Biochemist: The target is hydroxymyristoyl-ACP dehydratase from Bacteroidaceae: MLLENFYKIIHIKEREDGKQEIEIELNPGHVLYQGHFPGQPVVPGVCTLQIIKESAEQIASQPLQYVQIASSKFLSAINPLETPLLQLFIRLEKTEEHLFKLQAEGICNGKEFIKLKAVLMASKYQ

The starting binder is a nanobody: QVQLVESGGGLVQAEGSLRLSCLVSGDFSNYYFLGWYRQAPGKQREFVARITKFGSTDYADSVRGRFTISKDNSKKTLYLQMGSLQPEDTAVYYCRLGGYDDYWGQGTQVTVSS

Predicted complex (target, then binder):
């Protein structure tokens, strides 16, 4: 679980092309923003990676962990006070026993904020 | 682009040994594991052994204790030391670089005579 009370998943919807669409609501009052950054809250990039991982865990119905970040592009900053709503588009494909190929894109206020390609592993397999 | 080239296959008598090599060329940095797979005539390709970029290894039960996977990062080479070979080990052996992208070699024939 990411930091307590940081966000919640509002909706998960499977698209016809096999991607999962996830709507996320951030908590703009979260205590983290007092230090990141005073007067100018910004969602940390590592928190967006964690949100994506936890969304993939919901899709796969099991705990997962990153074993490879093949590429990550942080394309715009998120100010949760401007809008707390994120939209994720996730493709999660099982490629081996206990391994998953992840493609994710995130949109906030009409702007793409992340593109991610990664491999996840079922946590109990290690 | 990544290319994988196997070598070291051949004909060997039962209880013999072989060492397979897989030379990796091209962009080698973005992967999770290297592995060996095999396909016998009329059968599906099956997992043999795997080594992750961090050094963890795993083996199919049929080869555990007889085969050893290893790698030499300076030579960009994956190895499979095969001991106590039996006729059922006869197959085309393939190396694989796996991760987000997936690359296969062309294979090398191993034939174990009785």
């Amino acid at each position: 679980m990411l930091l307590e009370n940081f966000y919640k998943i509002i909706h998960i919807k499977e698209r016809e092309d096999g991607k999962q669409e996830i709507e996320i609501e951030l908590n703009p009052g979260h205590v983290l923003y007092q230090g990141h950054f005073p007067g100018q809250p910004v969602v940390p990039g590592v928190c967006t990676l964690q949100i994506i991982k936890e969304s993939a865990e919901q899709i796969a119905s099991q705990p997962l962990q990153y074993v490879q970040i093949a590429s990550s592009k942080f394309l715009s900053a998120i100010n949760p006070l401007e809008t707390p709503l994120l939209q994720l588009f996730i493709r999660l494909e099982k490629t081996e026993e206990h391994l998953f190929k992840l493609q994710a894109e995130g949109i906030c206020n009409g702007k793409e904020f992340i593109k991610l390609k990664a491999v996840l592993m079922a946590s109990k397999y290690q | 682009q990544v290319q994988l080239v196997e070598s070291g296959g051949g004909l060997v008598q039962a209880e013999g040994s072989l060492r397979l090599s897989c030379l990796v060329s091209g962009d080698f940095s973005n992967y999770y594991f290297l592995g060996w797979y095999r396909q016998a005539p009329g059968k599906q390709r099956e997992f043999v052994a795997r080594i992750t970029k961090f050094g963890s290894t795993d083996y199919a039960d049929s080869v555990r204790g007889r085969f050893t996977i290893s790698k030499d990062n300076s030579k960009k080479t994956l190895y499979l030391q095969m001991g106590s070979l039996q006729p059922e080990d006869t197959a085309v052996y393939y190396c694989r670089l796996g991760g987000y992208d997936d690359y296969w070699g062309q294979g090398t024939q191993v034939t174990v005579s009785s």

How does it sit on the target?

Structural biologist: All structures and outcomes here are computed predictions, not measurements. Numbering is sequential, not by an antibody scheme. In CDR1, N30 hydrogen-bonds to target Q68 and the backbone of A70, Y32 rests against target V67 and L99, and F33 also meets L99. In CDR3, Y100 lies across target A70, K101, Q103, K117 and A118, with hydrogen bonds to Q103 and, through its backbone, Q68. Target E96 takes salt bridges from binder R50 and R96 and a hydrogen bond from framework Y37. Binder D58 hydrogen-bonds to target Y125.

Biochemist: Each round edits the parent, the best binder so far. What do N30->W and F33->N do, at the contacts with target Q68, A70 and L99?

Structural biologist: They are expected to reduce affinity sharply, so the start remains the parent. No reliable pose emerges. Tryptophan may crowd a polar spot, or asparagine may cover the leucine poorly.

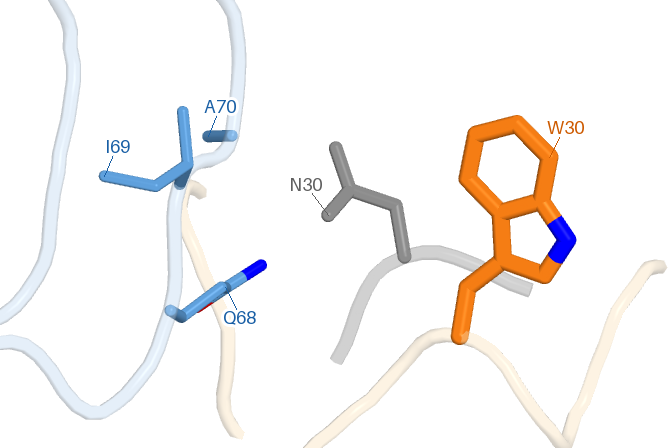
N30->W laid onto the parent's pose, with the old side chain gray, the new one orange and target Q68, I69 and A70 blue. Each close-up shows one of several predicted models, with close polar atoms joined by dashes; the description keeps to bonds found in a majority of the models.

Biochemist: What about Y32->V, G98->L and Y100->F? The tyrosines sit as you describe, and G98 has no steady contact.

Structural biologist: These are expected to enhance affinity, and the variant becomes the parent. V32 keeps target V67 and L99 and adds V119, while L98 reaches target E96 and L99. F100 loses the hydrogen bond to target Q103 but gains V119. Elsewhere, binder K53 gains a hydrogen bond, while N30 loses its hydrogen bonds and R50 its salt bridge. Better nonpolar packing probably outweighs those losses, though no single edit can be credited.

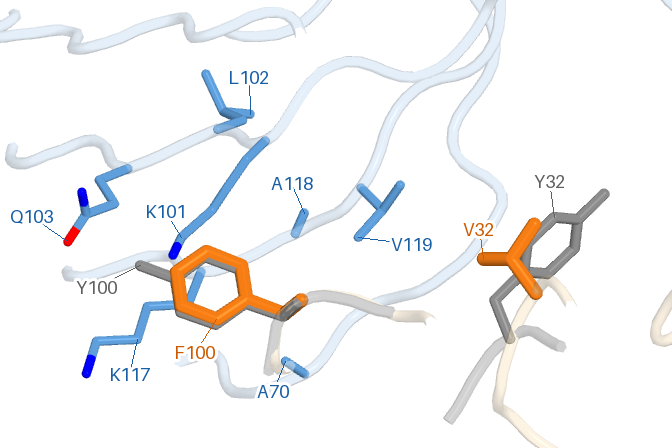
Y100->F and Y32->V, with target A70, K101, Q103 and V119.

Biochemist: Next come N30->Q, K53->W and F100->Q. N30 leans on target Q68, K53 bonds to target V67's backbone, and F100 covers the target strands around A70.

Structural biologist: The variant is far less likely to bind, by the model. It has no dependable pose, but I suspect glutamine cannot replace the ring's broad packing surface.

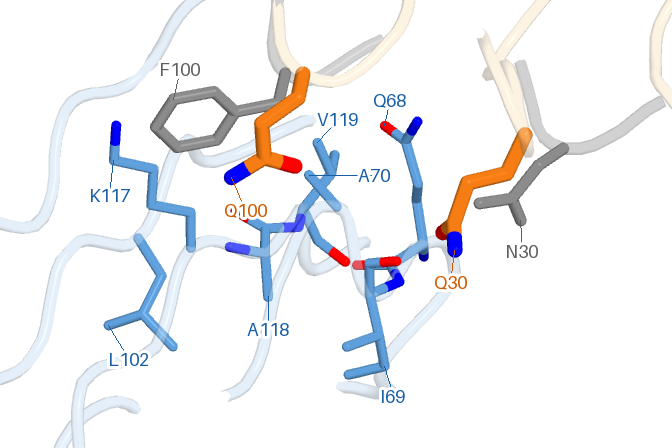
F100->Q and N30->Q laid onto the parent's pose, near target Q68, A70 and V119.

Biochemist: And F33->N, K53->I and F100->Y? F33 touches target L99 and Y125, and the others sit as before.

Structural biologist: They are expected to hurt. N33 only grazes target L99, and I53 only grazes target V67. Y100 regains the bond to target Q103, and binder F54 gains packing, apparently without making up for those losses.

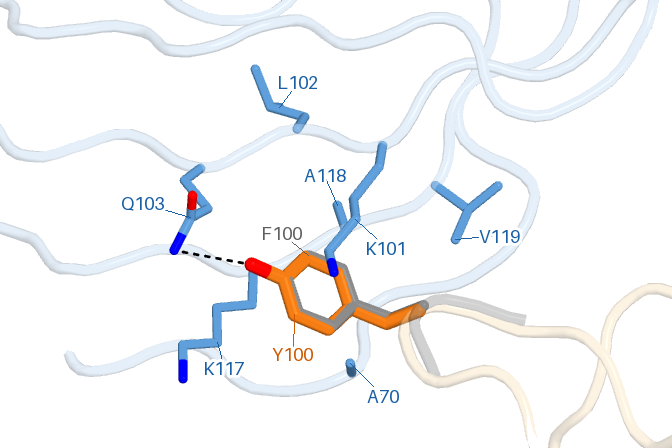
F100->Y among target A70, K101, Q103 and K117.

Biochemist: How about N30->I, beside target Q68, with L34->M, where there is no steady contact?

Structural biologist: Predicted affinity is about unchanged, and the parent stays. I30 just brushes target Q68, M34 makes no steady contact, and binder F33 picks up target E96. The asparagine seems to contribute little in this parent.

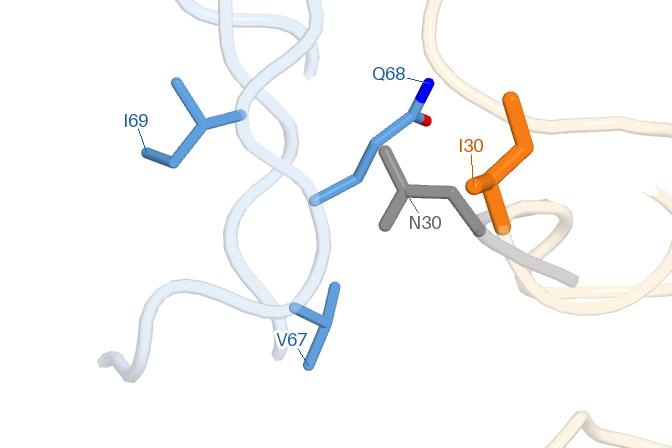
N30->I beside target V67, Q68 and I69.

Biochemist: Then N30->V changes that same contact, along with S29->D, whose serine has no steady partner.

Structural biologist: The pair is expected to help, and both carry forward. D29 has no steady partner either, V30 skims target Q68, and binder F33 again reaches target E96. That resembles the previous round, so the contacts don't explain the gain.

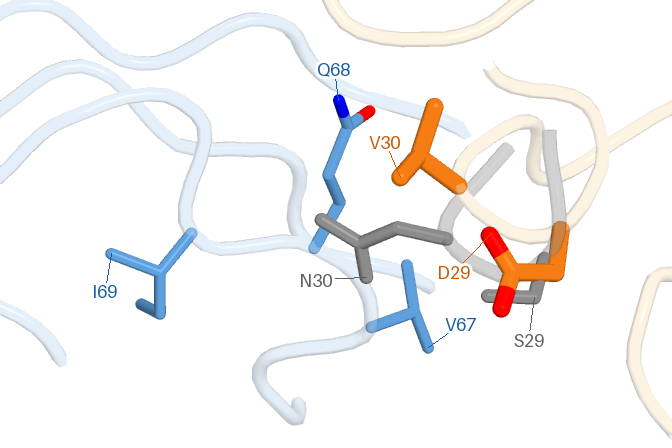
N30->V and S29->D, with target V67, Q68 and I69.

Biochemist: What of D58->Q and F100->R? D58 now lacks a steady contact, while F100 still spans the strands.

Structural biologist: Expect a large loss of affinity. The model cannot place this binder with confidence. A positive arginine may be unwelcome beside target K101 and K117.

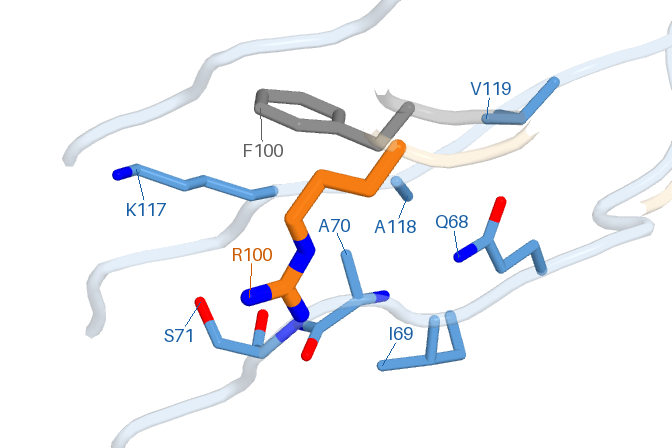
F100->R laid onto the parent's pose, near target A70, K117 and V119.

Biochemist: In CDR2, R50 hydrogen-bonds to target Y125, and S56 to the backbone of target Q126. What follows from R50->K and S56->T?

Structural biologist: They are expected to reduce affinity. Neither new residue holds a steady contact, binder F33 loses target Y125, and binder L98 loses target L99. Even conservative edits change reach and shape, which may matter here.

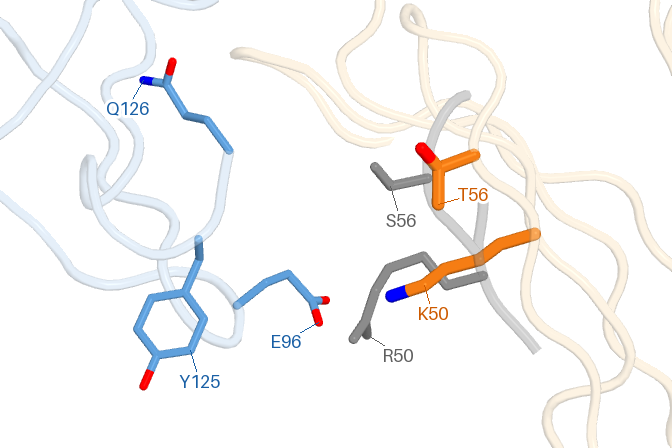
R50->K and S56->T, with target E96, Y125 and Q126.

Biochemist: And T52->H with G99->W? T52 lightly touches target Y125, and G99 grazes target Q68 and V119.

Structural biologist: By the model, binding is much less likely, and no trustworthy pose results. There may be no room for tryptophan where glycine approaches the target, though histidine could also interfere.

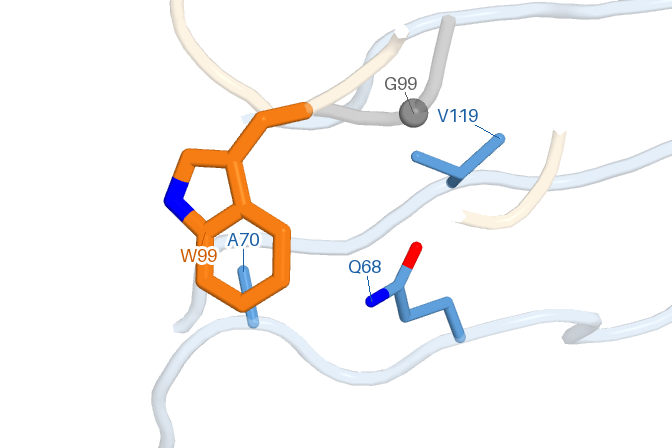
G99->W near target Q68, A70 and V119.

Biochemist: What about G99->A at that spot, with R96->I, where the arginine pairs with target E96?

Structural biologist: These are expected to hurt badly, and the pose is uncertain. Isoleucine cannot form the salt bridge, and even alanine might disturb a loop shaped around glycine. The two effects can't be separated.

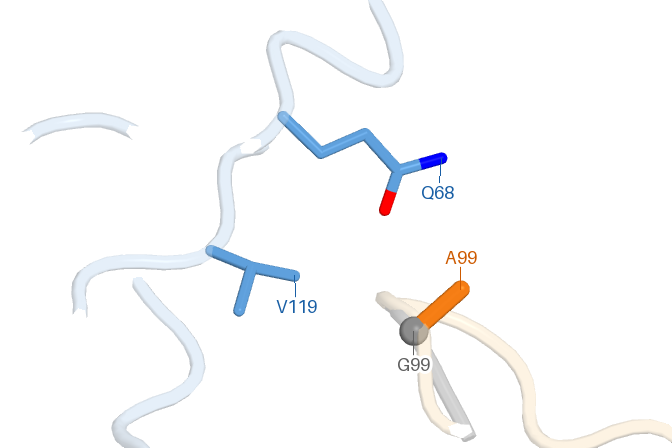
G99->A beside target Q68 and V119.

Biochemist: Next are V32->I and F54->T. V32 nestles against target V67, L99 and V119, and F54 against target V67 and Q126.

Structural biologist: Predicted affinity falls steeply. I32 keeps valine's partners, but T54 has no steady contact, and binder F33 and L98 lose some packing. Losing the ring looks the likelier cause, although isoleucine's extra bulk could shift its neighbors.

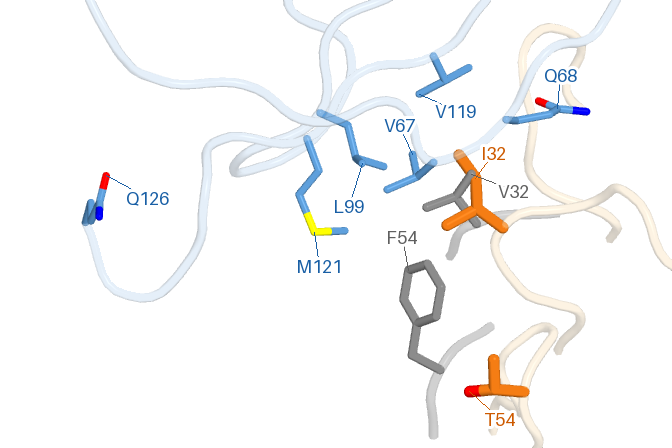
V32->I and F54->T, with target V67, L99, V119 and Q126.

Biochemist: How do R96->N, L98->N and F100->E fare? They alter the salt bridge to target E96, the packing against target E96 and L99, and the ring over the strands.

Structural biologist: The model finds binding far less likely and offers no convincing pose. Plausibly, the variant gives up too much charge pairing and nonpolar surface for a glutamate near the target's lysines to compensate.

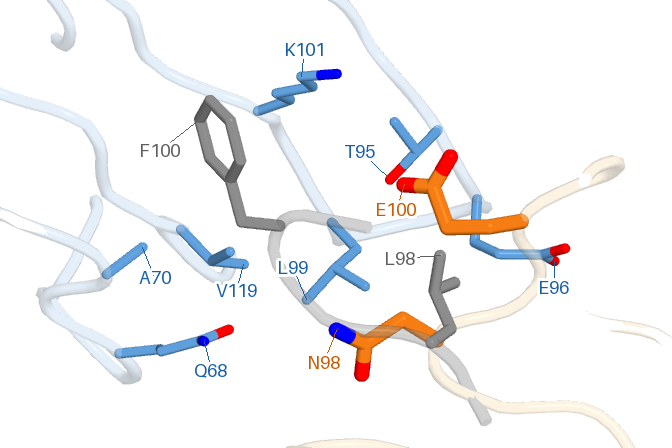
F100->E and L98->N laid onto the parent's pose, near target E96, L99 and K101.

Biochemist: And V30->E, at the light contact with target Q68, together with F100->L over the strands?

Structural biologist: They are expected to reduce affinity greatly. Without a reliable pose I can only infer that leucine may be a poor substitute for a flat ring, or that the new charge interferes.

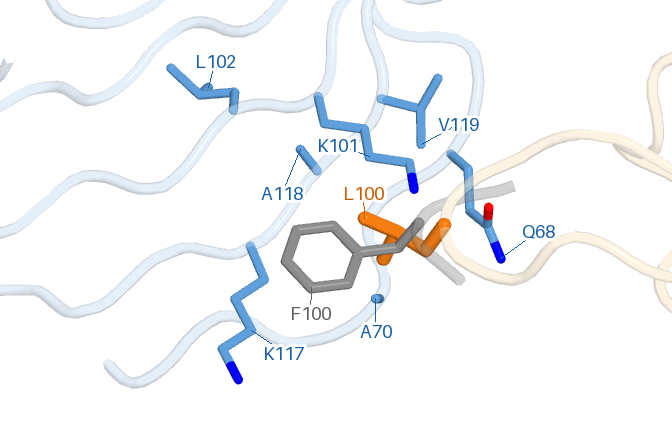
F100->L among target A70, K101, K117 and V119.

Biochemist: What about V32->D and F33->L? V32 still meets target V67, L99 and V119, and F33 meets target E96, L99 and Y125.

Structural biologist: This pair is expected to hurt severely, and its placement is unresolved. Burying aspartate's charge among nonpolar side chains is the likely cost, though the smaller residue at 33 may contribute.

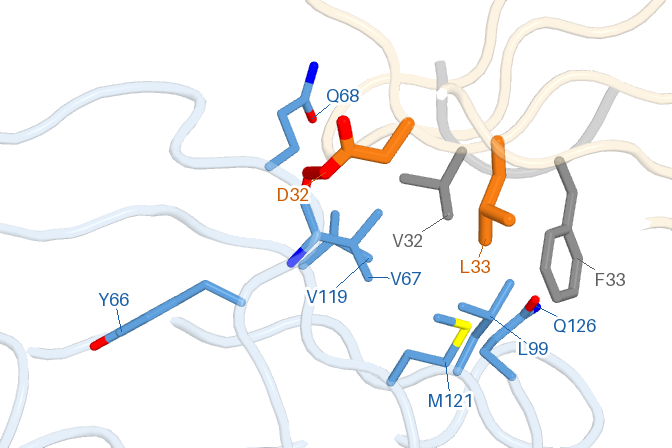
F33->L and V32->D, with target V67, L99 and V119.

Biochemist: Now take V30->N and S56->K. V30 skims target Q68, and S56 bonds to target Q126's backbone.

Structural biologist: Together they are expected to enhance affinity, giving a new parent. N30 lies against target Q68, hydrogen-bonds to it through both backbone and side chain, and bonds to target I69's backbone. Binder F100 adds a backbone bond to target K101. K56 only brushes target Q126, and binder F33 loses its packing. The added hydrogen bonds may explain the gain, but asparagine seemed dispensable earlier, so its value probably depends on the surrounding sequence.

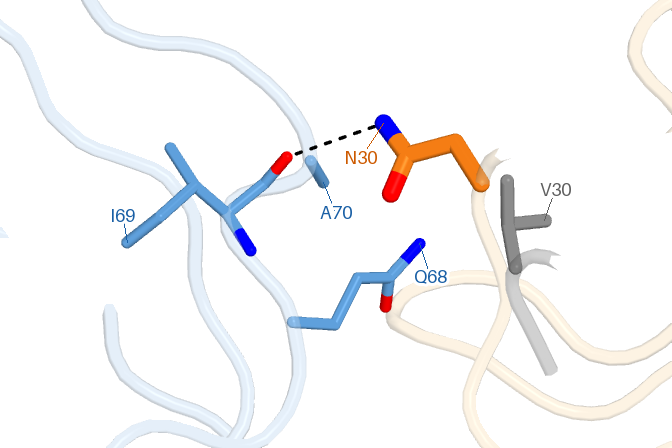
V30->N beside target Q68, I69 and A70.

Biochemist: On that parent, what do R96->Y and F100->W do? R96 still pairs with target E96, and F100 covers the strands.

Structural biologist: A large drop in affinity is expected. W100 keeps the ring's contacts and adds target L102 and V119, but Y96 has no steady partner, and binder L98 loses target E96. That suggests the lost salt bridge matters more than the wider packing.

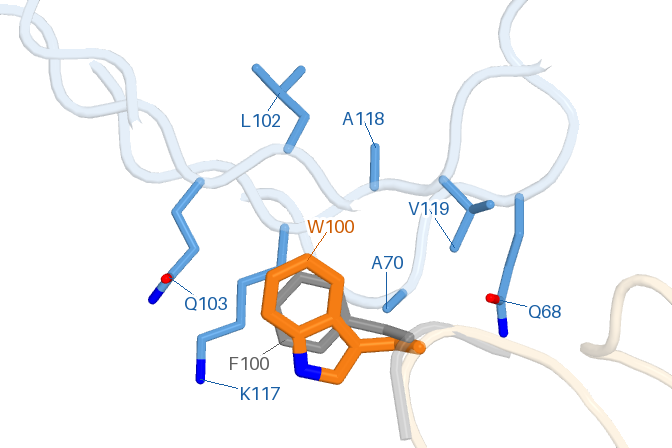
F100->W among target A70, L102, Q103 and V119.

Biochemist: And the same F100->W with K53->V and G99->M? K53 now has no steady contact, and G99 grazes target Q68 and V119.

Structural biologist: This variant is much less likely to bind, by the model, and has no credible pose. Since W100 can be placed in the previous round, suspicion falls on replacing the glycine, though that edit isn't isolated.

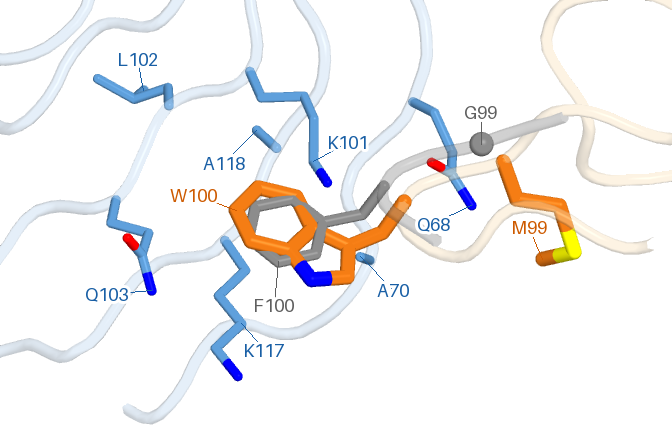
F100->W and G99->M, with target Q68, A70 and K101.

Biochemist: What about V32->Y, L98->G and F100->Y, which restore starting residues? V32 touches target V67, L99 and V119, L98 touches target E96, and F100 sits as before.

Structural biologist: They are expected to hurt greatly, so the parent stands. Y32 misses target V119, and G98 has no steady contact. Y100 bonds to target Q103 again, and binder N30 shifts its packing from target Q68 to A70. Once more, nonpolar fit appears to count for more than extra hydrogen bonds.

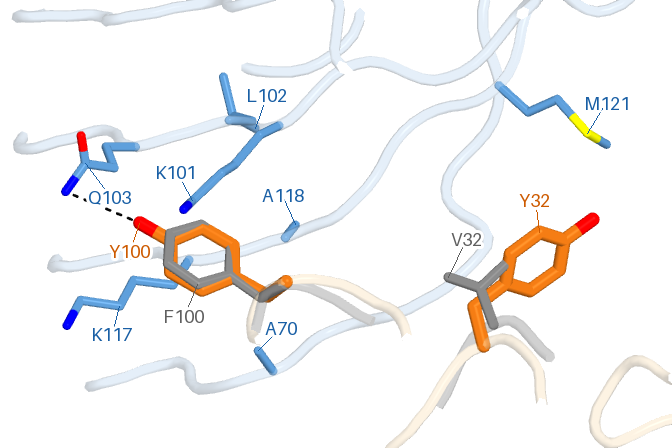
F100->Y and V32->Y, with target A70, K101, Q103 and M121.

Biochemist: Which design is best overall?

Structural biologist: The one carrying S29->D, Y32->V, S56->K, G98->L and Y100->F, with position 30 back to asparagine. Its predicted interface is confident, and by the model it is far more likely to bind than the start.

Its sequence is: QVQLVESGGGLVQAEGSLRLSCLVSGDFDNYVFLGWYRQAPGKQREFVARITKFGKTDYADSVRGRFTISKDNSKKTLYLQMGSLQPEDTAVYYCRLLGFDDYWGQGTQVTVSS

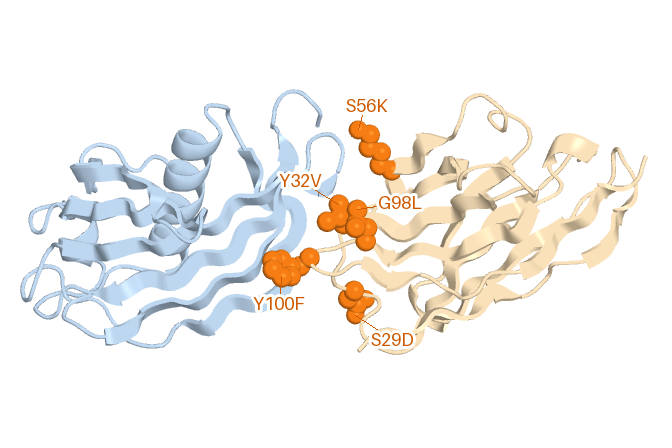
The final complex, with the target pale blue, the binder pale orange and side chains that differ from the start as orange spheres.

Biochemist: So what does this target want from a binder?

Structural biologist: The predictions favor an interface carried by binder positions 30, 32, 96, 98 and 100. They favor phenylalanine at 100, spread across the target's strands with backbone bonds to Q68 and K101. Position 32 suits a compact nonpolar valine against target V67, L99 and V119. Target E96 is best met by arginine at 96, with leucine at 98 alongside. Position 30 is more tolerant, but asparagine there can hydrogen-bond to target Q68 and I69.

They also favor keeping binder G99, F54 and R50, and avoiding charge at 32, nonaromatic residues at 100 and loss of the arginine at 96. Every round combines edits, so each of these preferences remains an inference.